# Design review: a nanobody against a bacterial O-acetyl-ADP-ribose deacetylase

The starting design is a nanobody that lays CDR3 along a strand of a bacterial O-acetyl-ADP-ribose deacetylase and rests CDR2 on the neighbouring helices. All structures and binding effects here are computed, not measured.

Target sequence: MLEACRRLGGCPTGEARLTEGYLLPARYVIHTVGPVWQGGDCGEPALLAACYRNSLALAARQGVASIAFPAISCGVYGYPLEAACALAVTTLRHWLSGCDHPLLEVRLVAFDALALRAYQRALEA

Starting nanobody: QVQLVESGGGSVQAGGSLRLSCAASGNTSSISAIGWFRQAPGKEREGVAALSRHLGITYYADSVKGRFTVSLDNAKNTVYLQMNSLKPEDTALYYCAANVSLSFIFSAPEGRYDYWGQGTQVTVSA

Co-folded model of the target and the binder:
């Protein structure tokens, strides 16, 4: 189990970096390295949660009013969609309820009907 | 697809109390937040309070904090604004509004609310 995690190409740890949005509609872009899914026993849930927490911390430090999240690691990285959406909602709830922050809105962006349904189910739980 | 109807407005003397109601109908399961807004004569509409349905967290503008309370009755799909210790400055047309995005909302930024009621008048006399 632990050896598979060591082989993930330099061990992405849920780091996040902020750059200017340049020509994008957003003022800033936060870059985060999500886990590659290896079956769930390589610390992937903790790493995914760290992506959300570190991104929220950067946004709050920057003083932005709003942030939007895609379904991190659900593309080619293979994180199971239902589990990823549930973890995102749980992580955001805990962080947003547990500290002072300047955020006025946190959005979850669903790119297709499956993701929309998964988020809706997670929010209803 | 969401309709909002405010009620409970009226006239009261300073120091009094009123409770406003916002009855929601239609696709109410899509509502992520209900916000209360007010517009005094000659002023811009301002956010007063909000309730985030998915977090159960409330937000209050500084001018009403400690005096106003937002609550939800899920069985009736109705959000209430309890207004205590009313001041003449609270005189305004009060609106409720709903956000239907996949969002956690922590304030009443007017541009983030998709559906609006017609408003109910609150008048507070000295």
């Amino acid at each position: 189990m632990l050896e598979a995690c060591r082989r993930l190409g330099g061990c992405p740890t849920g780091e996040a970096r902020l750059t200017e949005g340049y020509l994008l509609p957003a003022r800033y872009v936060i870059h985060t390295v999500g886990p590659v899914w290896q079956g769930g026993d390589c610390g992937e849930p903790a790493l995914l949660a760290a992506c959300y927490r570190n991104s929220l911390a950067l946004a709050a430090r920057q003083g932005v009013a709003s942030i939007a999240f895609p379904a991190i690691s659900c593309g080619v990285y293979g994180y199971p969609l239902e589990a990823a959406c549930a973890l995102a909602v749980t992580t955001l709830r805990h962080w947003l309820s547990g500290c002072d922050h300047p955020l006025l809105e946190v959005r979850l962006v669903a790119f297709d009907a499956l993701a929309l349904r998964a988020y809706q189910r997670a929010l209803e739980a | 697809q969401v309709q909002l109807v405010e009620s409970g407005g009226g006239s009261v003397q300073a120091g009094g109390s009123l409770r406003l109601s916002c009855a929601a109908s239609g696709n109410t399961s899509s509502i992520s937040a209900i916000g209360w807004f007010r517009q005094a004569p000659g002023k811009e509409r301002e956010g007063v309070a909000a309730l985030s349905r998915h977090l159960g967290i409330t937000y209050y503008a500084d001018s009403v904090k400690g005096r106003f309370t937002v609550s939800l009755d899920n069985a009736k799909n109705t959000v209430y604004l309890q207004m205590n210790s009313l001041k003449p400055e609270d005189t305004a047309l009060y609106y409720c509004a709903a956000n239907v995005s996949l969002s956690f909302i922590f304030s009443a930024p007017e541009g983030r609310y998709d559906y609006w009621g017609q408003g109910t008048q609150v008048t507070v006399s000295a």

Numbering is sequential along each chain and follows no antibody scheme. Binder Leu102, Phe104 and Phe106 make backbone hydrogen bonds with target Leu108, Val106 and Leu104, respectively, while their side chains cover a largely hydrophobic surface. Binder Ser103, Ile105 and Arg112 gather around target Glu105. Each step modifies the incumbent, the best design so far.

## 1. L102E + S103Y

Binder Leu102 lies against target Leu108, Leu116 and Tyr119, and binder Ser103 hydrogen-bonds to target Glu105. The predicted binding verdict is much worse. No reliable pose emerges, and the starting design stays. A carboxylate among hydrophobic residues or a bulky ring beside the paired strand could each be responsible.

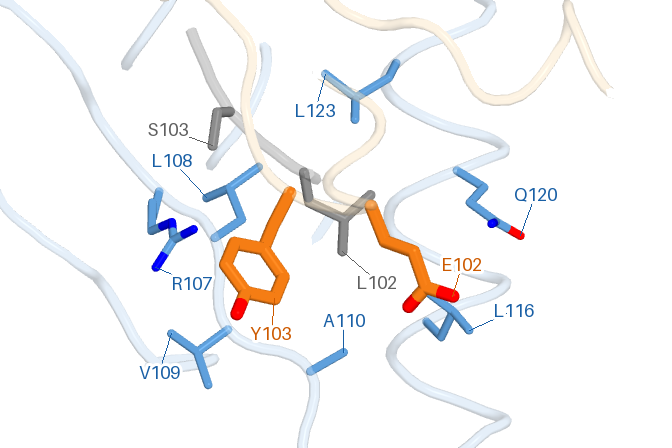
L102E + S103Y overlaid on the earlier pose, with old side chains gray, new ones orange and target residues blue, including Arg107, Leu108 and Leu116. These views use one predicted model apiece and draw its polar contacts as dashes; a bond that most other predictions lack is treated as absent in the text.

## 2. H54S

In CDR2, His54 touches target Leu123 and makes a backbone hydrogen bond to target Arg93. Introducing H54S is expected to lower binding, so it is dropped. The variant cannot be placed with confidence, but serine is plausibly too small to cover the leucine.

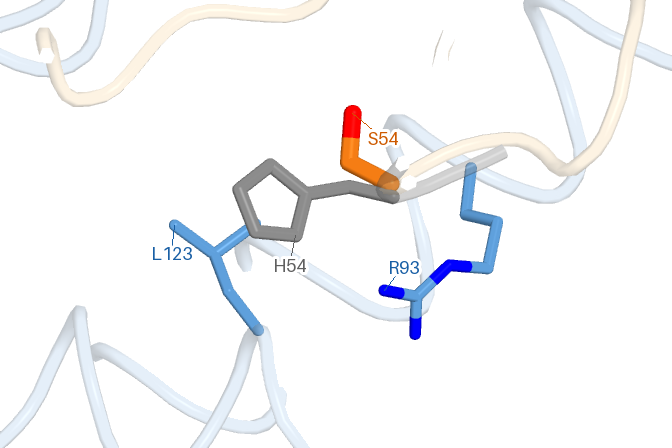
H54S beside target Arg93 and Leu123.

## 3. L55G + F104Y

Binder Leu55 leans on target Arg93, while binder Phe104 sits among target Leu92, Leu96, Val106 and Leu123. For this variant, modelled affinity falls far below the incumbent's. Its pose is uncertain. Glycine removes a packing side chain and tyrosine brings a hydroxyl to a nonpolar pocket, and either could be costly.

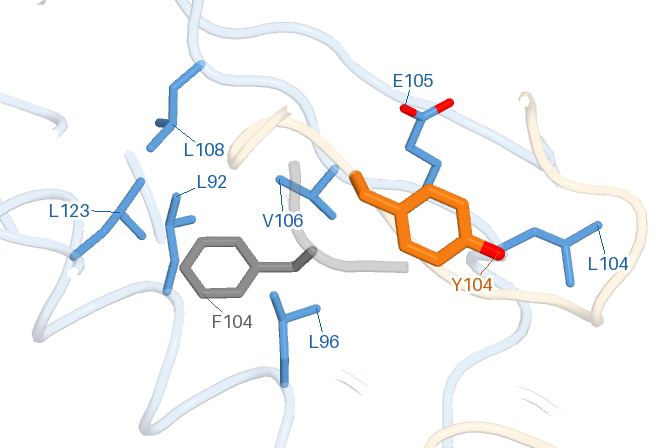
F104Y overlaid on the earlier pose, among target Leu92, Leu96, Val106 and Leu123.

## 4. S103D + I105V

Binder Ser103 and Ile105 both touch target Glu105, the serine also forming a hydrogen bond. The takeaway is that predicted binding deteriorates sharply, leaving the incumbent in place. There is no dependable pose to inspect. Aspartate may repel the glutamate, though the shorter valine could also give up useful packing.

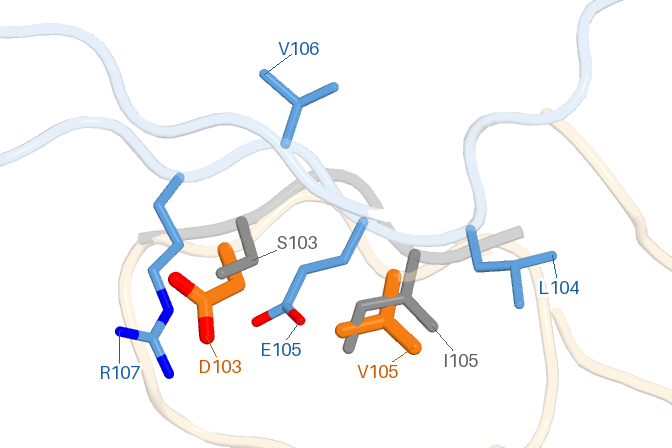
S103D + I105V along target Leu104, Glu105, Val106 and Arg107.

## 5. H54Y + R112L

Binder His54 contacts target Arg93 and Leu123. In CDR3, Arg112 forms a salt bridge with target Glu105 but also lies near the like charge of target Arg107. The pair renders the binder more potent in predicted binding and becomes the incumbent.

Tyr54 keeps the histidine's contacts, and Leu112 rests on target Leu104 and Glu105. Binder Ser101 now touches target Arg107, while binder Leu55 leaves target Arg93. Nonpolar packing and relief of repulsion may outweigh the lost salt bridge, but the larger ring at 54 could contribute too.

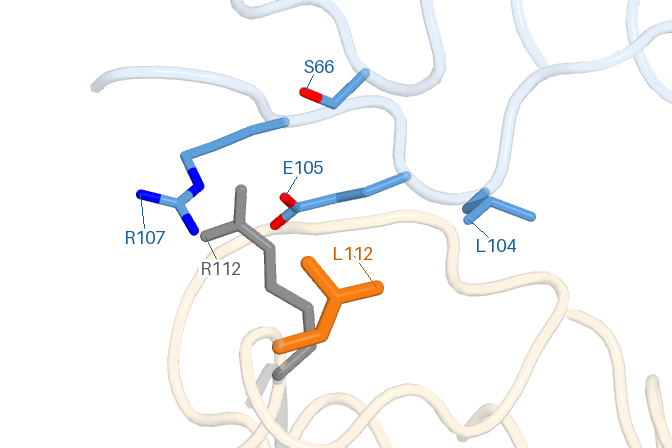
R112L near target Ser66, Leu104, Glu105 and Arg107.

## 6. F106W

Binder Phe106 lies against target Leu96, His101, Leu103 and Leu104, pairing its backbone with the last. The computed verdict on F106W is worsened binding, and the incumbent stands.

Tryptophan adds contacts with target Glu105 and Val106 and hydrogen-bonds to the backbone of target Leu103, and CDR2 gains contact with target Arg93. However, the backbone pairing with target Leu104 disappears, as does a hydrogen bond from binder Ser101 to target Arg107. The larger ring probably pushes the loop out of its strand alignment.

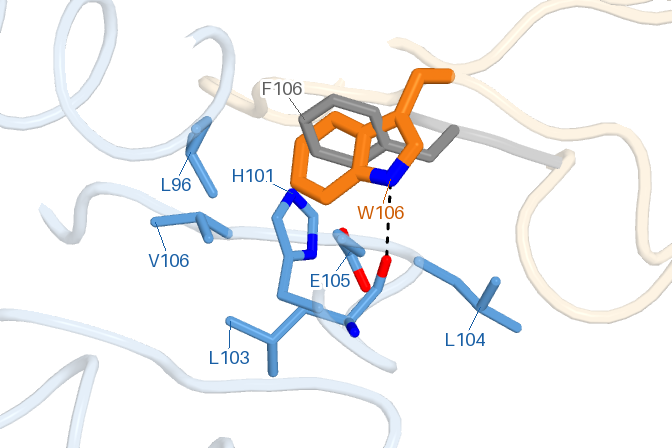
F106W among target Leu96, His101, Leu103 and Leu104.

## 7. F106I

The same binder phenylalanine, lying between target Leu96 and the loop bearing His101, Leu103 and Leu104, becomes isoleucine. Introducing F106I is predicted to raise binding, and it is carried forward.

Ile106 touches target His101, Leu104 and Glu105 and preserves the backbone pairing. Binder Tyr54 gains a backbone hydrogen bond to target Arg93, and binder Leu55 settles on target Arg93 and Leu96, though binder Ser101 loses its packing against target Arg107. A compact, beta-branched residue favors extended backbones, which likely suits this position.

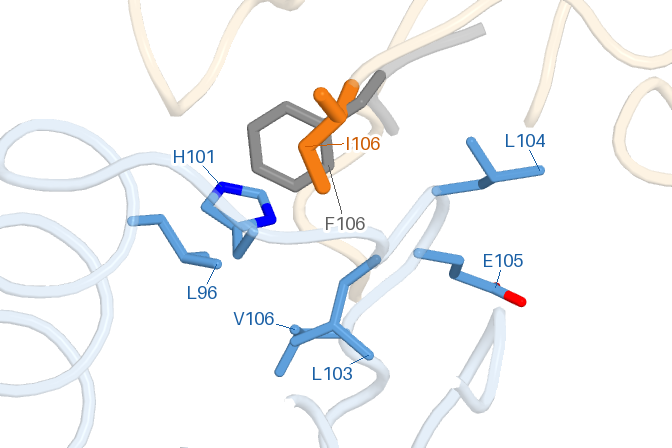
F106I with target Leu96, His101, Leu104 and Glu105.

## 8. Y54W + L112Q

Binder Tyr54 contacts target Arg93 and Leu123, and binder Leu112 covers target Leu104 and Glu105. For this variant, computed affinity falls relative to the incumbent, so neither substitution is kept.

Trp54 retains the tyrosine's contacts and reaches target Glu124, which loses its salt bridge with binder Arg53. Gln112 keeps only target Glu105. Either the broken ion pair or the lost cover on target Leu104 could explain the decline.

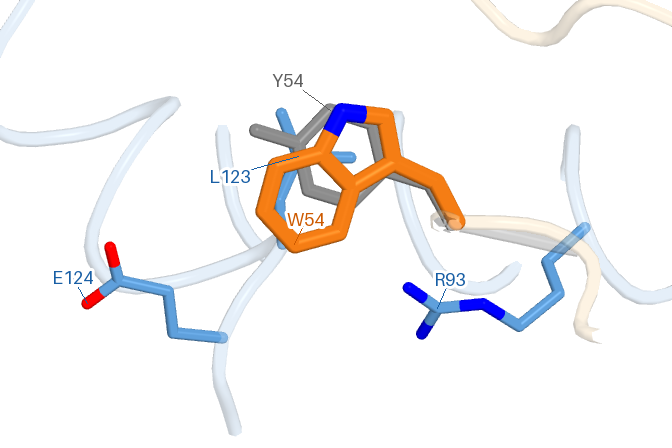
Y54W beside target Arg93, Leu123 and Glu124.

## 9. S29L

In CDR1, Ser29 only grazes target Glu124. The takeaway for S29L is that modelled binding holds roughly steady, and the incumbent keeps its serine. Leucine finds no lasting contact, suggesting that this position lies outside the working interface.

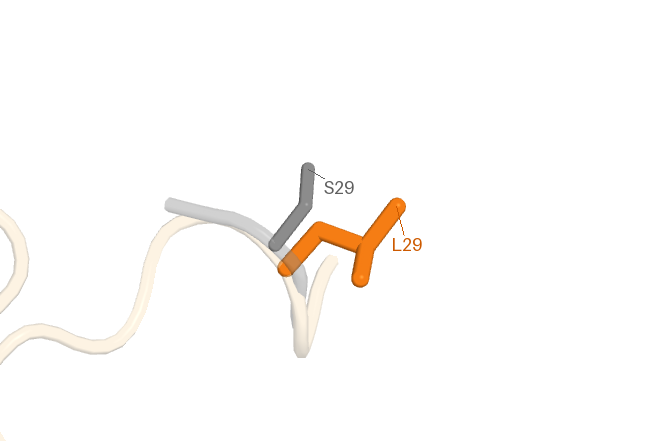
S29L, with no target residue near enough to be drawn.

## 10. L55F + S107D

Binder Leu55 rests on target Arg93 and Leu96, while binder Ser107 brushes target Leu104. The pair renders the binder far less potent in predicted binding and is discarded.

Phe55 keeps only target Leu96, Asp107 presses against target Leu104, and binder Phe104 loses contact with target Val89. A charge against leucine is probably unfavorable, and the rigid ring at 55 may disturb the neighbouring pocket. The two effects cannot be separated here.

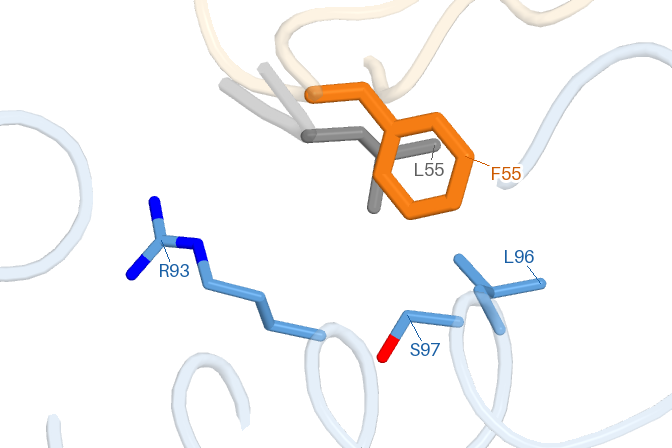
L55F near target Arg93, Leu96 and Ser97.

## 11. S107G + G111S

In CDR3, Ser107 has marginal contact with target Leu104, and Gly111 has no persistent target partner. The predicted verdict is improved binding, making this the new incumbent.

Neither new residue holds a steady target contact. Binder Leu102 gains target Leu123, while binder Ser103 stops packing against target Glu105. These shifts do not clearly explain the gain, though relocating a glycine may let the loop turn with less strain.

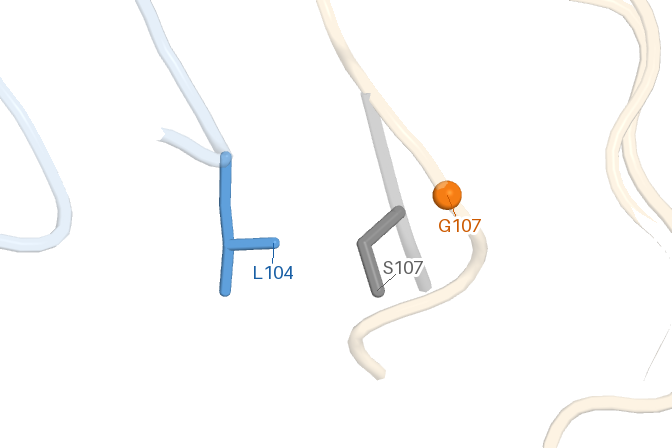
S107G beside target Leu104.

## 12. L112W

Binder Leu112 lies across target Leu104 and Glu105. Introducing L112W is expected to lower binding greatly, so leucine stays.

Tryptophan keeps both partners and adds target Ser66. Binder Leu102 loses target Leu123 and binder Ser103 returns to target Glu105, reversing the shifts of step 11. The bulky indole may alter how CDR3 seats, although the contacts alone hardly account for so large a loss.

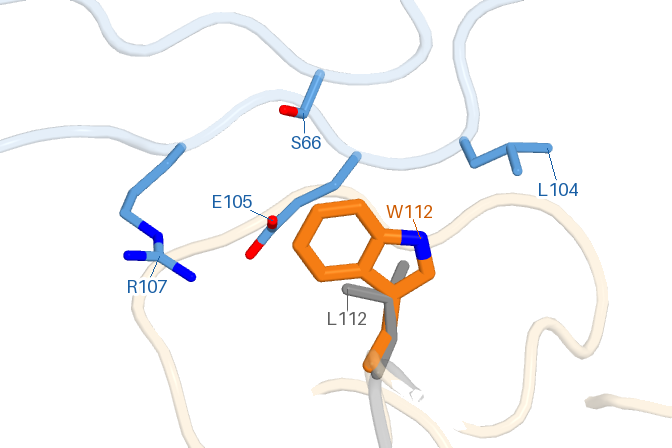
L112W with target Ser66, Leu104, Glu105 and Arg107.

## 13. F104V

Binder Phe104 fills a pocket lined by target Val89, Leu92, Arg93, Leu96, Val106 and Leu123. For the F104V variant, predicted affinity falls steeply, and the incumbent remains.

Valine preserves the backbone pairing with target Val106 but packs only against target Leu96. Binder Ser103 regains packing on target Glu105. This single substitution suggests that strand pairing is insufficient unless the pocket is also filled.

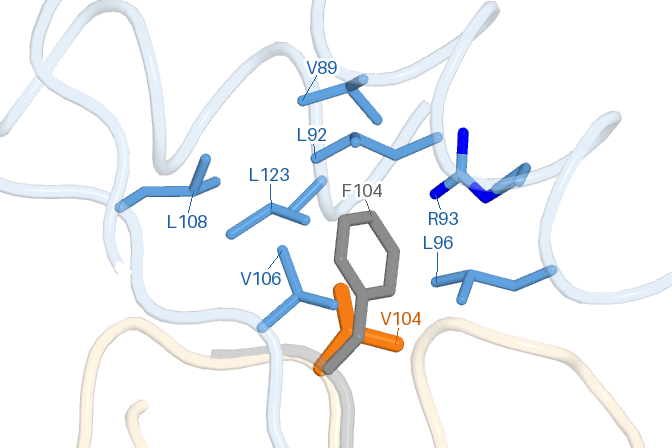
F104V among target Val89, Leu92, Leu96, Val106 and Leu123.

## 14. F104Y + I105L

Binder Phe104 occupies that same pocket, and its neighbour Ile105 touches target Glu105. The takeaway for this pair is that computed binding deteriorates severely, and neither substitution is retained.

Tyr104 keeps the strand pairing and hydrogen-bonds to target Arg93 and the backbone of target Val89, but no longer packs against either pocket valine. Leu105 still touches target Glu105. Binder Tyr54 loses its bond to target Arg93, and binder Leu55 and Ile106 lose target Leu96 and His101, respectively. Accommodating the hydroxyl may displace the surrounding interface. That would fit step 3, but neither step tests F104Y alone.

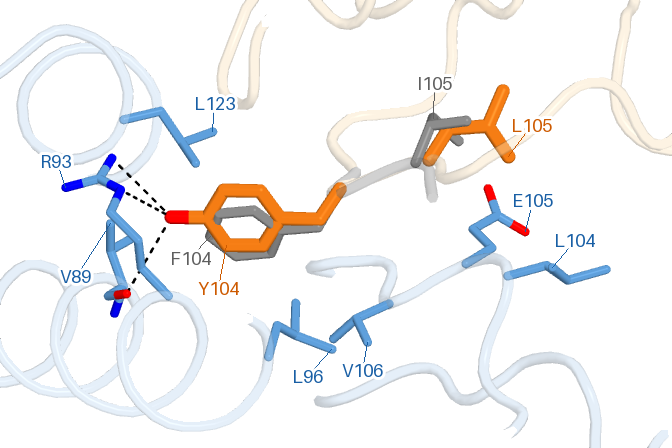
F104Y + I105L near target Val89, Arg93, Leu96 and Glu105.

## 15. L102I + F104N

Binder Leu102 contacts target Leu108, Leu116, Tyr119 and Leu123, next to the pocket holding binder Phe104. The pair is predicted to render the binder much less potent at binding, so the incumbent stands. No trustworthy pose results. Small, polar asparagine probably suits the pocket poorly, and the different branching of isoleucine may add to the cost.

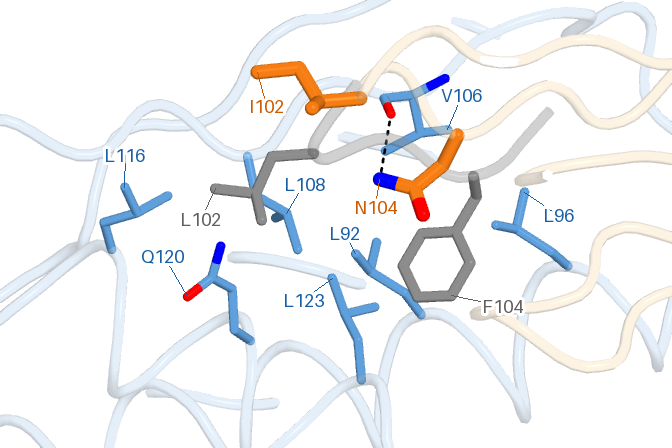
L102I + F104N with target Leu92, Leu96, Leu108, Leu116 and Leu123.

## The resulting design and what the target favors

The best design comes from step 11 and carries H54Y + F106I + S107G + G111S + R112L. It is predicted to bind far better than the start, with a confidently modelled interface.

Final nanobody: QVQLVESGGGSVQAGGSLRLSCAASGNTSSISAIGWFRQAPGKEREGVAALSRYLGITYYADSVKGRFTVSLDNAKNTVYLQMNSLKPEDTALYYCAANVSLSFIIGAPESLYDYWGQGTQVTVSA

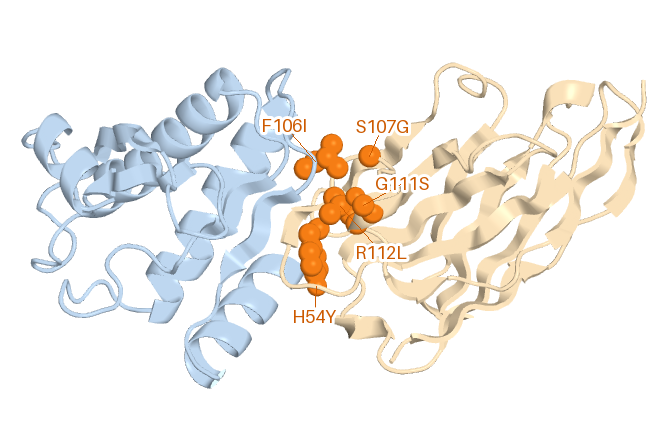
The final complex, with the target pale blue, the binder pale orange and the side chains that differ from the start as orange spheres.

The predictions favor a CDR3 that pairs with the target backbone through binder positions 102, 104 and 106. Leucine at 102 covers the patch around target Leu108 and Leu116, phenylalanine at 104 fills the central pocket, and compact isoleucine at 106 outperforms both aromatics tried.

Around this core, the favored design places binder Tyr54 on target Leu123, binder Leu55 on target Arg93 and Leu96, and binder Arg53 in a salt bridge with target Glu124. Binder Ile105, Pro109 and Leu112 supply moderately sized nonpolar cover around target Leu104 and Glu105. Binder Tyr54 and Leu112 show their gain only as a pair, as do Gly107 and Ser111.

The predictions argue against shrinking binder position 54 or 104 and against tryptophan at 106 or 112. Less directly, paired substitutions warn against polar groups at 104 and acidic residues at 102, 103 or 107. Added contacts appear to be worth less than an intact backbone pairing and a well-filled hydrophobic pocket.